The target is a bacterial fumarylacetoacetase-like C-terminal domain-containing protein.

Target sequence: MAQWIRFDYQEKTAIGTLTGDAVSEYKGRLFDNPQPTGRSMPLADVQLKAPLVPHSIFALWNNFHERAQKEGQTLPNVPLYFMKPLTSVIGPGQTIYRPRGHHGRVIFEAELGIVVGSICREVSEEEAGKYIFGYTCVNDVTAIEFLFEDKAFQQWTRCKGFDTFTPLGPWITTEIDPDGLQIMALQGDEVRQDYPVSDMIFSPMKIVSLMSHYHTLSPGDLICCGTSVGARTMKPGTRIDIVIPGIGTLSNPFEDFPE

Starting nanobody, numbered sequentially along the chain: QVQLQESGGGLVQAGGSLRLSCAASGNTSGIVFSGWYRQAPGKERELVAGIDDDGNTYYADSVKGRFTISRDNAKNTVYLQMNSLKPEDTAVYYCAVEKYYYSPNPDDYAYWGQGTQVTVSS

In silico complex, binder last:
């Protein structure tokens, strides 16, 4: 098990691994056999960034039995997904902003992120794990009023694709079994979401398998597995924490867009 | 199924005030957001003011400081107090409530009132 980070140290961005409070620096591309540099530094001396610059971002909708039942949704026969723009990505501690001119709700959604590690095309569910590099926390931030602005064409990507709307991190954890994970969202002391990966309609391995039959999955693709019950609005001046025990805690403040 | 009954619209001179009411009846459990929207001729419907189930309020920039949304949970009623009205506020005002997050069916996502005309004369 390793925890892969991207970080700034002394005005340079690097990748590395985190062990306790120690950062071990690596060089090269994350999915192209990066090599240790031999340098180590304390975690307290680095600034964490989003642990990945994604190749593409896919995000599932309606992937949890509990939410489907509560909302009266038909269980899908295939993964239902949309894309998020790469420019929406932010890392740990960076601010989520209400979009300029948007006066409606901005909603957090705690999600498990699958990081694809290698070219993956038409793979079986049993083999899918070989193509998964690791897992991370994602907040699938949503400005909900845009979704139904046009009744003929729901604006999934637009409502979820504003700058800062894909917080990602705090790192990528490798060599874990996702089936035992619990996905939580906290606002201060309030637990807003708390649901198991085992409630997924399509498990992480099944998602990768099925999507690989539609098109090629590439190293650095991020697949957000959907969210369950408990998503709520964010209030300016507060923080949202996405917590997946076994991975980590992704924390981001929420603010109105500066004038 | 939620039914919404709007009242309080009408004709008013610029600088005047109106108070809109939206009474909800039927199956009102699970409402997570209540809002006032408006649509002027030739324009798209816009959110004017909203209140969520945590009591957070939301306002369009054009109405901040002039309009106030409030809710009486015992009466299942949402109010829009509109002060310092301008001719630009002339529109049909709609009340809407939302029960479930991310419903792909508009009838399950939001329930709408019939609309009430607000006309502000110069």
């Amino acid at each position: 098990m390793a925890q892969w980070i991207r970080f700034d140290y002394q005005e340079k961005t690097a990748i590395g691994t985190l062990t306790g409070d120690a950062v071990s620096e690596y060089k090269g591309r994350l999915f192209d056999n990066p090599q240790p540099t031999g340098r180590s530094m304390p975690l307290a001396d680095v600034q964490l960034k989003a642990p990945l610059v994604p190749h593409s971002i896919f995000a599932l909708w309606n992937n949890f039995h509990e939410r489907a039942q509560k909302e009266g949704q038909t269980l899908p026969n295939v993964p239902l997904y949309f894309m998020k723009p790469l420019t929406s990505v932010i890392g740990p501690g960076q601010t989520i902003y209400r979009p300029r001119g948007h006066h409606g709700r901005v909603i957090f959604e705690a999600e498990l992120g699958i990081v694809v590690g290698s070219i993956c095309r038409e793979v079986s569910e049993e083999e899918a794990g070989k193509y998964i590099f690791g897992y991370t926390c994602v907040n699938d931030v949503t400005a909900i009023e845009f979704l139904f602005e046009d009744k003929a064409f729901q604006q999934w990507t637009r409502c979820k694709g504003f700058d800062t709307f894909t917080p990602l991190g705090p790192w990528i954890t490798t060599e874990i079994d996702p089936d035992g994970l619990q996905i939580m969202a906290l606002q201060g002391d309030e637990v807003r979401q708390d649901y198991p990966v085992s409630d997924m309609i399509f498990s992480p391995m099944k998602i990768v398998s099925l999507m690989s039959h539609y098109h090629t999955l590439s190293p650095g693709d991020l697949i957000c597995c959907g969210t369950s019950v408990g998503a709520r609005t964010m209030k300016p001046g507060t923080r949202i924490d996405i917590v997946i025990p076994g991975i980590g805690t992704l924390s981001n403040p929420f603010e109105d867009f500066p004038e | 199924q939620v039914q919404l009954q709007e009242s309080g619209g009408g004709l008013v001179q610029a600088g005047g005030s109106l108070r809109l009411s939206c009474a909800a009846s039927g199956n009102t459990s699970g409402i997570v957001f209540s809002g006032w929207y408006r649509q002027a001729p030739g324009k798209e419907r816009e959110l004017v003011a909203g209140i969520d189930d945590d009591g957070n309020t939301y306002y369009a920039d054009s109405v901040k400081g002039r309009f106030t949304i409030s809710r009486d949970n015992a009466k299942n009623t949402v109010y829009l107090q509109m002060n310092s009205l301008k001719p630009e506020d002339t529109a049909v005002y709609y009340c809407a409530v939302e029960k479930y997050y991310y419903s792909p069916n508009p009838d399950d996502y939001a329930y709408w009132g019939q609309g009430t005309q607000v006309t502000v004369s110069s």

All structures and outcomes here are computed rather than measured, and come from evaluating the interface of each predicted complex.

## Mutant 1: D53E, P104R

In the starting binder, D53 in CDR2 forms a salt bridge with target R232, and P104 in CDR3 rests against target W61.

Predicted affinity is essentially unchanged, and the starting design remains the incumbent. E53 preserves the bridge and R104 still meets W61, while binder Y102 loses target T142. Keeping both partners probably explains the neutral result.

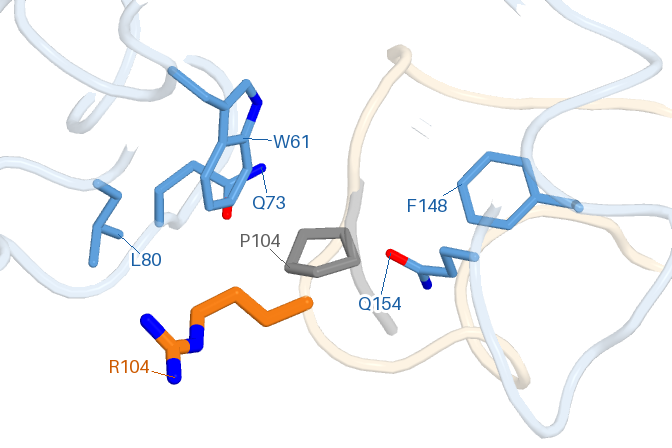
P104R near target W61, Q73 and F148, with the old side chain gray, the new one orange and target residues blue. Dashes in these pictures mark polar contacts in a single prediction; the text counts only contacts that most of the models share.

## Mutant 2: D52S, S103W

Binder D52 (CDR2) hydrogen-bonds to target T233, whereas S103 (CDR3) only grazes target Q73 and F148.

The pair is computed to be strongly unfavorable and is discarded. No reliable pose emerges. Tryptophan may be too bulky here, or the shorter, neutral serine may fail to reach T233.

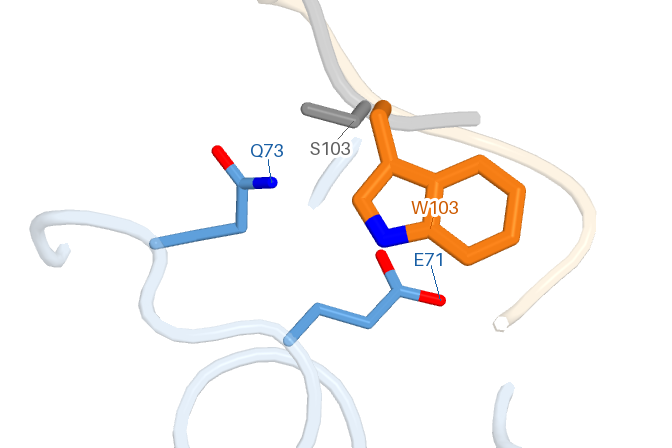
S103W beside target E71 and Q73.

## Mutant 3: N56G, S103A

Both mutations trim marginal binder residues: N56 in CDR2 brushes target T233 and K235, and S103 lies at the edge of Q73 and F148.

Predicted affinity is higher, making this the incumbent. G56 and A103 still make little contact, but binder D52 gains a salt bridge with target K235, perhaps because removing the asparagine side chain makes room. Binder Y102 and P104 lose target T142 and W61, respectively.

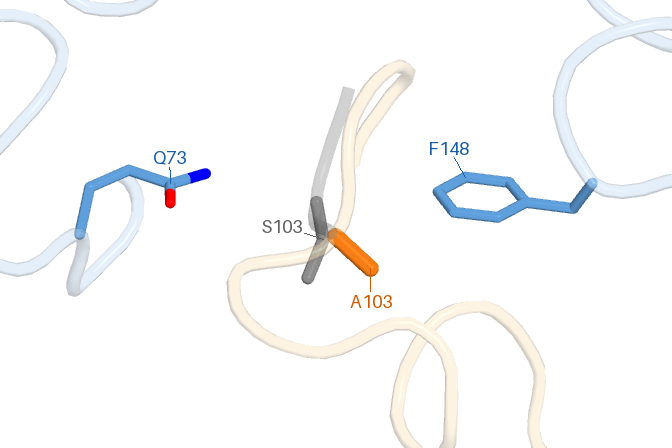
S103A with target Q73 and F148.

## Mutant 4: G56A, Y58R, E98G

In the binder's CDR2, G56 lightly touches target K235 and Y58 lies against target G104 and R105. Binder E98, in CDR3, forms a salt bridge with that same arginine.

By the model, this mutant is far less likely to bind, and it is dropped. Its placement is uncertain. Removing an acid while adding a positive charge near R105 plausibly makes this patch repulsive.

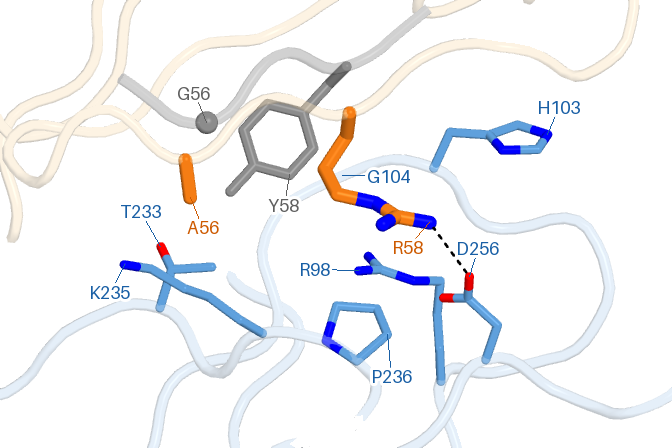
Y58R and G56A near target R98, G104, T233 and K235.

## Mutant 5: Y58F, Y59V, P104V

Binder Y58 covers target G104 and R105, and its CDR2 neighbor Y59 skims target H103. Binder P104 now sits loosely by target E71, G72 and Q73.

These mutations are expected to reduce affinity sharply, so the incumbent stands. Without a dependable pose, contacts offer no explanation, though either branched valine could alter the shape of its loop.

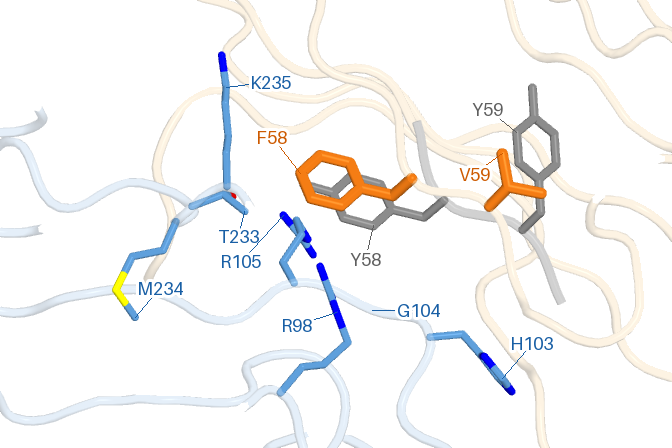
Y58F and Y59V with target H103, G104 and R105.

## Mutant 6: Y100R, Y109L

Two CDR3 tyrosines change. Binder Y100 contacts target E71 and hydrogen-bonds to the backbone of target K70, while Y109 leans on target F148.

The combination is computed to be favorable and becomes the incumbent. L109 retains F148, and R100 has no persistent partner. Binder D107 gains a salt bridge with target K151, and binder Y102 picks up E71 while giving up K160 and its packing against target E109. The benefit may come from the loop resettling, and cannot be assigned to either mutation alone.

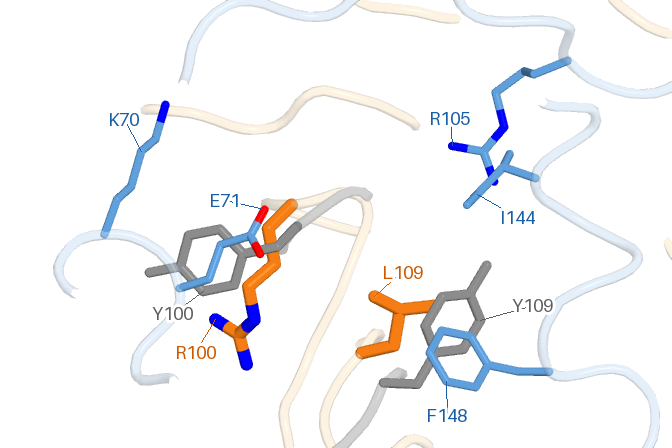
Y109L and Y100R near target K70, E71 and F148.

## Mutant 7: P104L, P106S

The binder's CDR3 prolines P104 and P106 pack against target Q73 and F148, respectively.

Predicted affinity is much lower, and neither mutation is kept. L104 reaches target W61 and S106 stays on F148. Binder Y58 gains a hydrogen bond to target T233, but Y102 loses target E71. Proline restricts the backbone, so removing both may loosen the loop, although replacing P104 was tolerated in mutant 1.

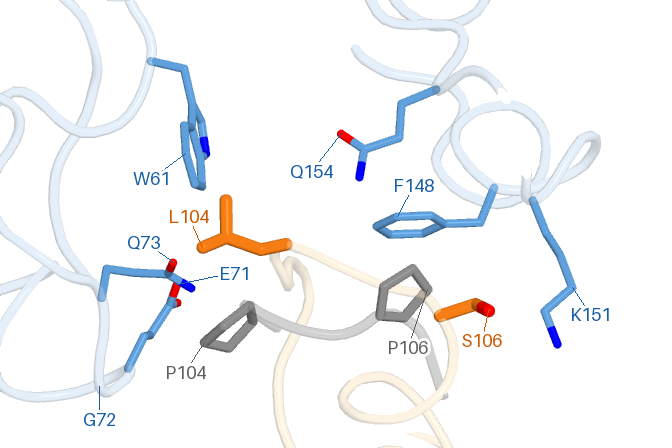
P104L and P106S with target W61, Q73 and F148.

## Mutant 8: F33D, Y59Q, E98D

Binder F33 (CDR1) and E98 both engage target R105, by packing and a salt bridge respectively. Binder Y59 is in faint contact with target H103.

The set is computed to be highly unfavorable and is rejected. The binder shifts: D33 takes over the bridge to R105, D98 has no stable partner, and Q59 forms a backbone hydrogen bond with H103. Despite other new contacts, binder D52 loses target T233 and K235, and Y101 loses target I107. A relocated charge apparently does not replace the ring and longer acid together.

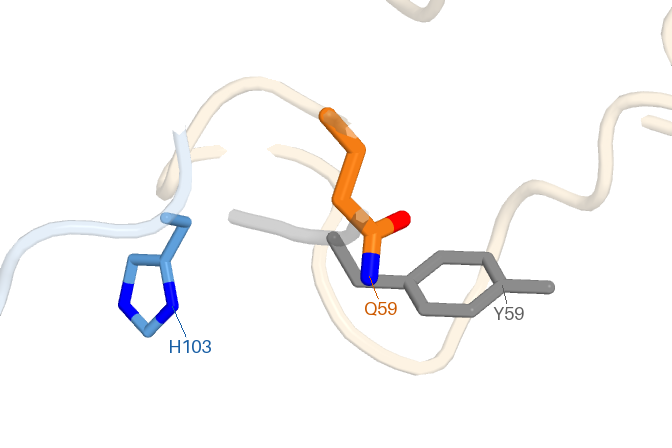
Y59Q next to target H103.

## Mutant 9: Y101H, P104Y

Binder Y101 in CDR3 spans target I107, I144 and R232, and P104 rests on target Q73.

A large drop in predicted affinity leaves the incumbent in place. In a displaced pose, H101 keeps only R232. Y104 meets target W61 and W156 and makes a backbone hydrogen bond to Q154, while binder Y102 loses target E71 and L147. Histidine may be too small and polar for the isoleucines, and Y104 may push its neighbors aside.

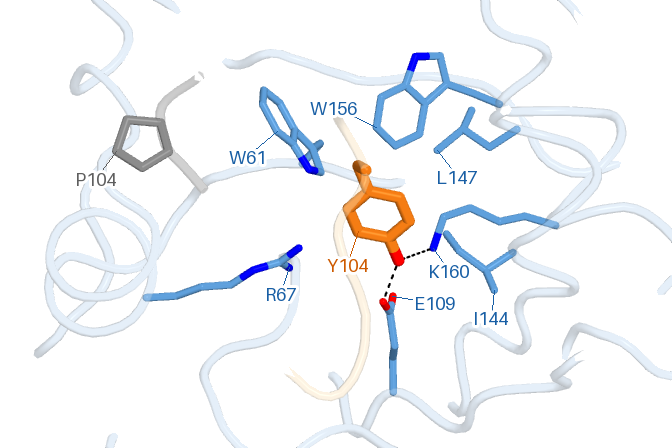
P104Y near target W61, L147 and W156, with the old binder overlaid on the new pose.

## Mutant 10: Y58R, P104L

The binder's Y58 ring sits on target G104 and R105, and P104 adjoins target Q73.

The model finds binding much less likely, and the incumbent is retained. No convincing pose forms. Arginine beside R105 is again suspect, but P104L also appeared in the unfavorable mutant 7.

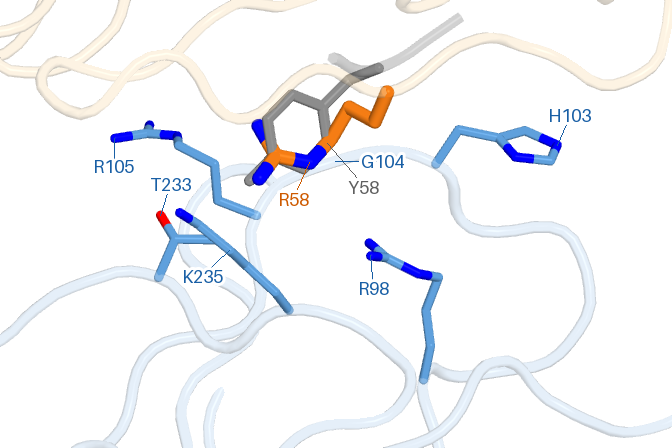
Y58R near target G104, R105 and K235.

## Mutant 11: Y58R, Y101N

Two binder rings are replaced: Y58, against target G104 and R105, and Y101, against target I107, I144 and R232.

This pair is expected to reduce affinity greatly and is set aside. The model cannot place the binder with confidence. Besides possible charge repulsion at position 58, a small amide would probably cover the isoleucines poorly.

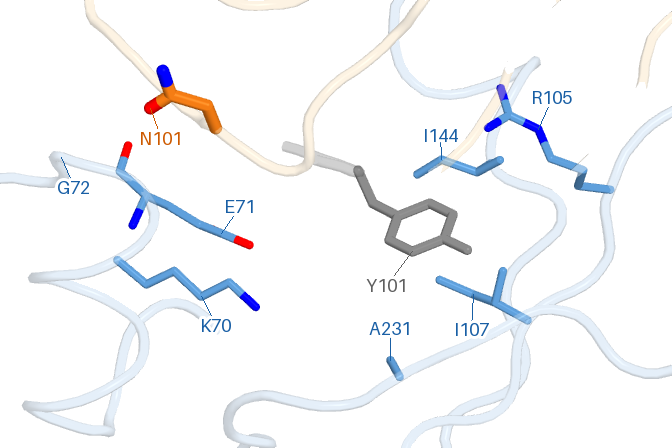
Y101N near target I107 and I144, with the variant overlaid on the earlier design's pose.

## Mutant 12: D54Y, E98Y, Y101M

Binder D54 (CDR2) and E98 form salt bridges with target R192 and R105, respectively. Binder Y101 contacts target I107, I144 and R232.

Predicted affinity falls steeply, so nothing carries forward. The pose is unresolved. Losing two acids that face arginines is a likely cause, which leaves the effect of methionine unclear.

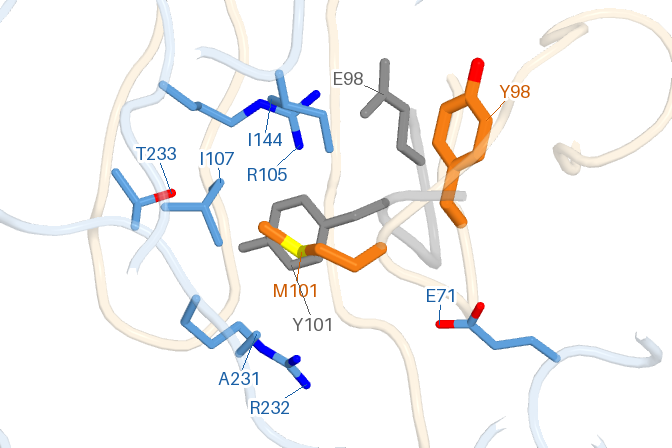
Y101M and E98Y with target R105, I107, I144 and R232.

## Mutant 13: Y58F, L109Y

Binder Y58, on target G104 and R105, loses its hydroxyl, and L109, on target F148, reverts to tyrosine.

The result is computed to be unfavorable, and the incumbent holds. F58 contacts target R105 and T233, but Y109 finds no lasting partner. Binder Y101 loses target I144, and Y102 trades target E71 for E109 and K160. This partly reverses the changes of mutant 6, suggesting that leucine helps position CDR3.

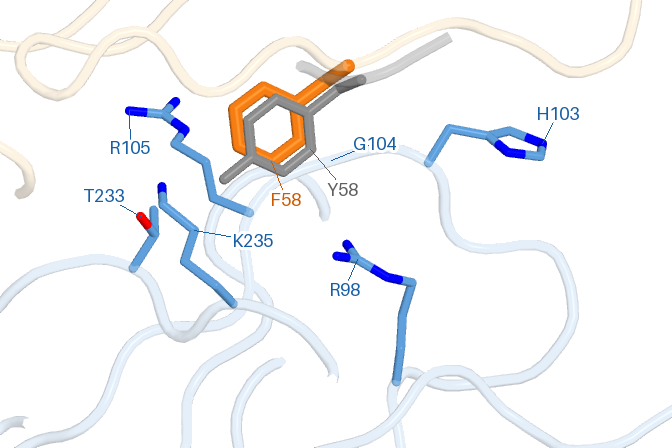
Y58F with target G104, R105 and T233.

## Mutant 14: D53Q, G56Q, Y58F

All three mutations lie in the binder's CDR2. D53 forms a salt bridge with target R232, G56 grazes target K235, and Y58 covers target G104 and R105.

Together they are expected to enhance affinity, and the mutant becomes the incumbent. Q53 packs against R232, F58 preserves the ring contacts, and Q56 hydrogen-bonds to target R98 and the backbone of M234. Binder D52 loses T233 and K235, and D54 pairs with R232 instead of R192. The reach of Q56 may outweigh these losses, though its contribution is not isolated.

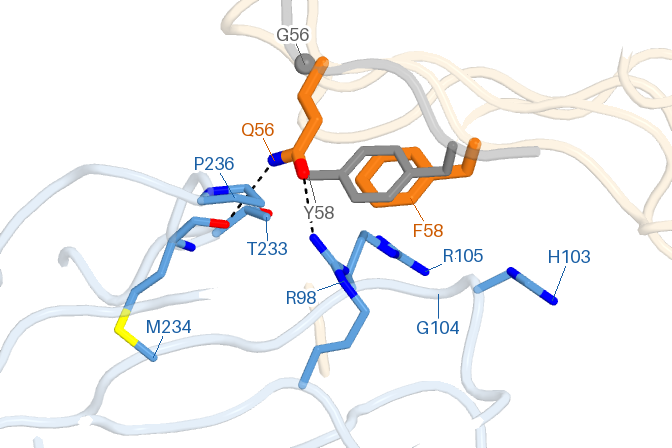
Y58F and G56Q with target R98, G104, R105 and M234.

## Final design

Mutant 14 is the best overall, carrying D53Q, N56Q, Y58F, Y100R, S103A and Y109L relative to the start. Its predicted affinity is much higher than the starting design's, and its interface is modelled with moderate confidence.

Final sequence: QVQLQESGGGLVQAGGSLRLSCAASGNTSGIVFSGWYRQAPGKERELVAGIDQDGQTFYADSVKGRFTISRDNAKNTVYLQMNSLKPEDTAVYYCAVEKRYYAPNPDDLAYWGQGTQVTVSS

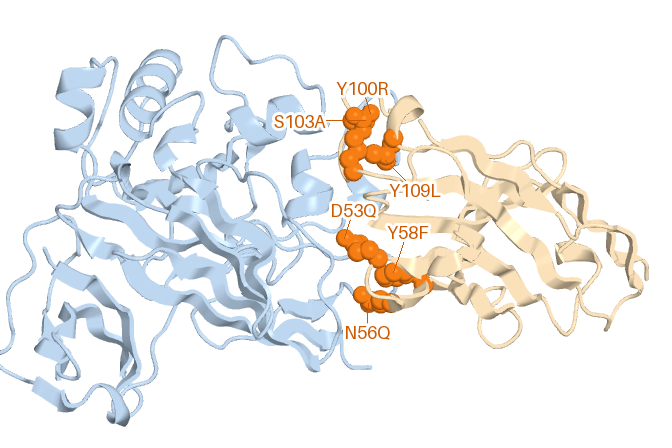
The final complex, with the target pale blue, the binder pale orange and side chains that differ from the start as orange spheres.

## What the target wants

The predictions favor aromatic binder residues at 33 and 58, together with E98, around target R105. They also favor Y101 across target I107, I144 and R232, and retain Y102, never itself mutated, among target W61, R67, E71, I144, L147 and W156, with a hydrogen bond to E109. Binder P106 and L109 give target F148 nonpolar partners, and A103 keeps a marginal position small.

The favored polar contacts are binder D54 with target R232, D107 with K151, D61 with H103, and Q56 with R98 and the M234 backbone. Position 53 need not be charged.

The predictions argue against arginine at binder position 58, replacing E98 or Y101, tryptophan at 103, and hydrophobic substitutes for P104. Each was tested only alongside other mutations, so these cautions remain inferences.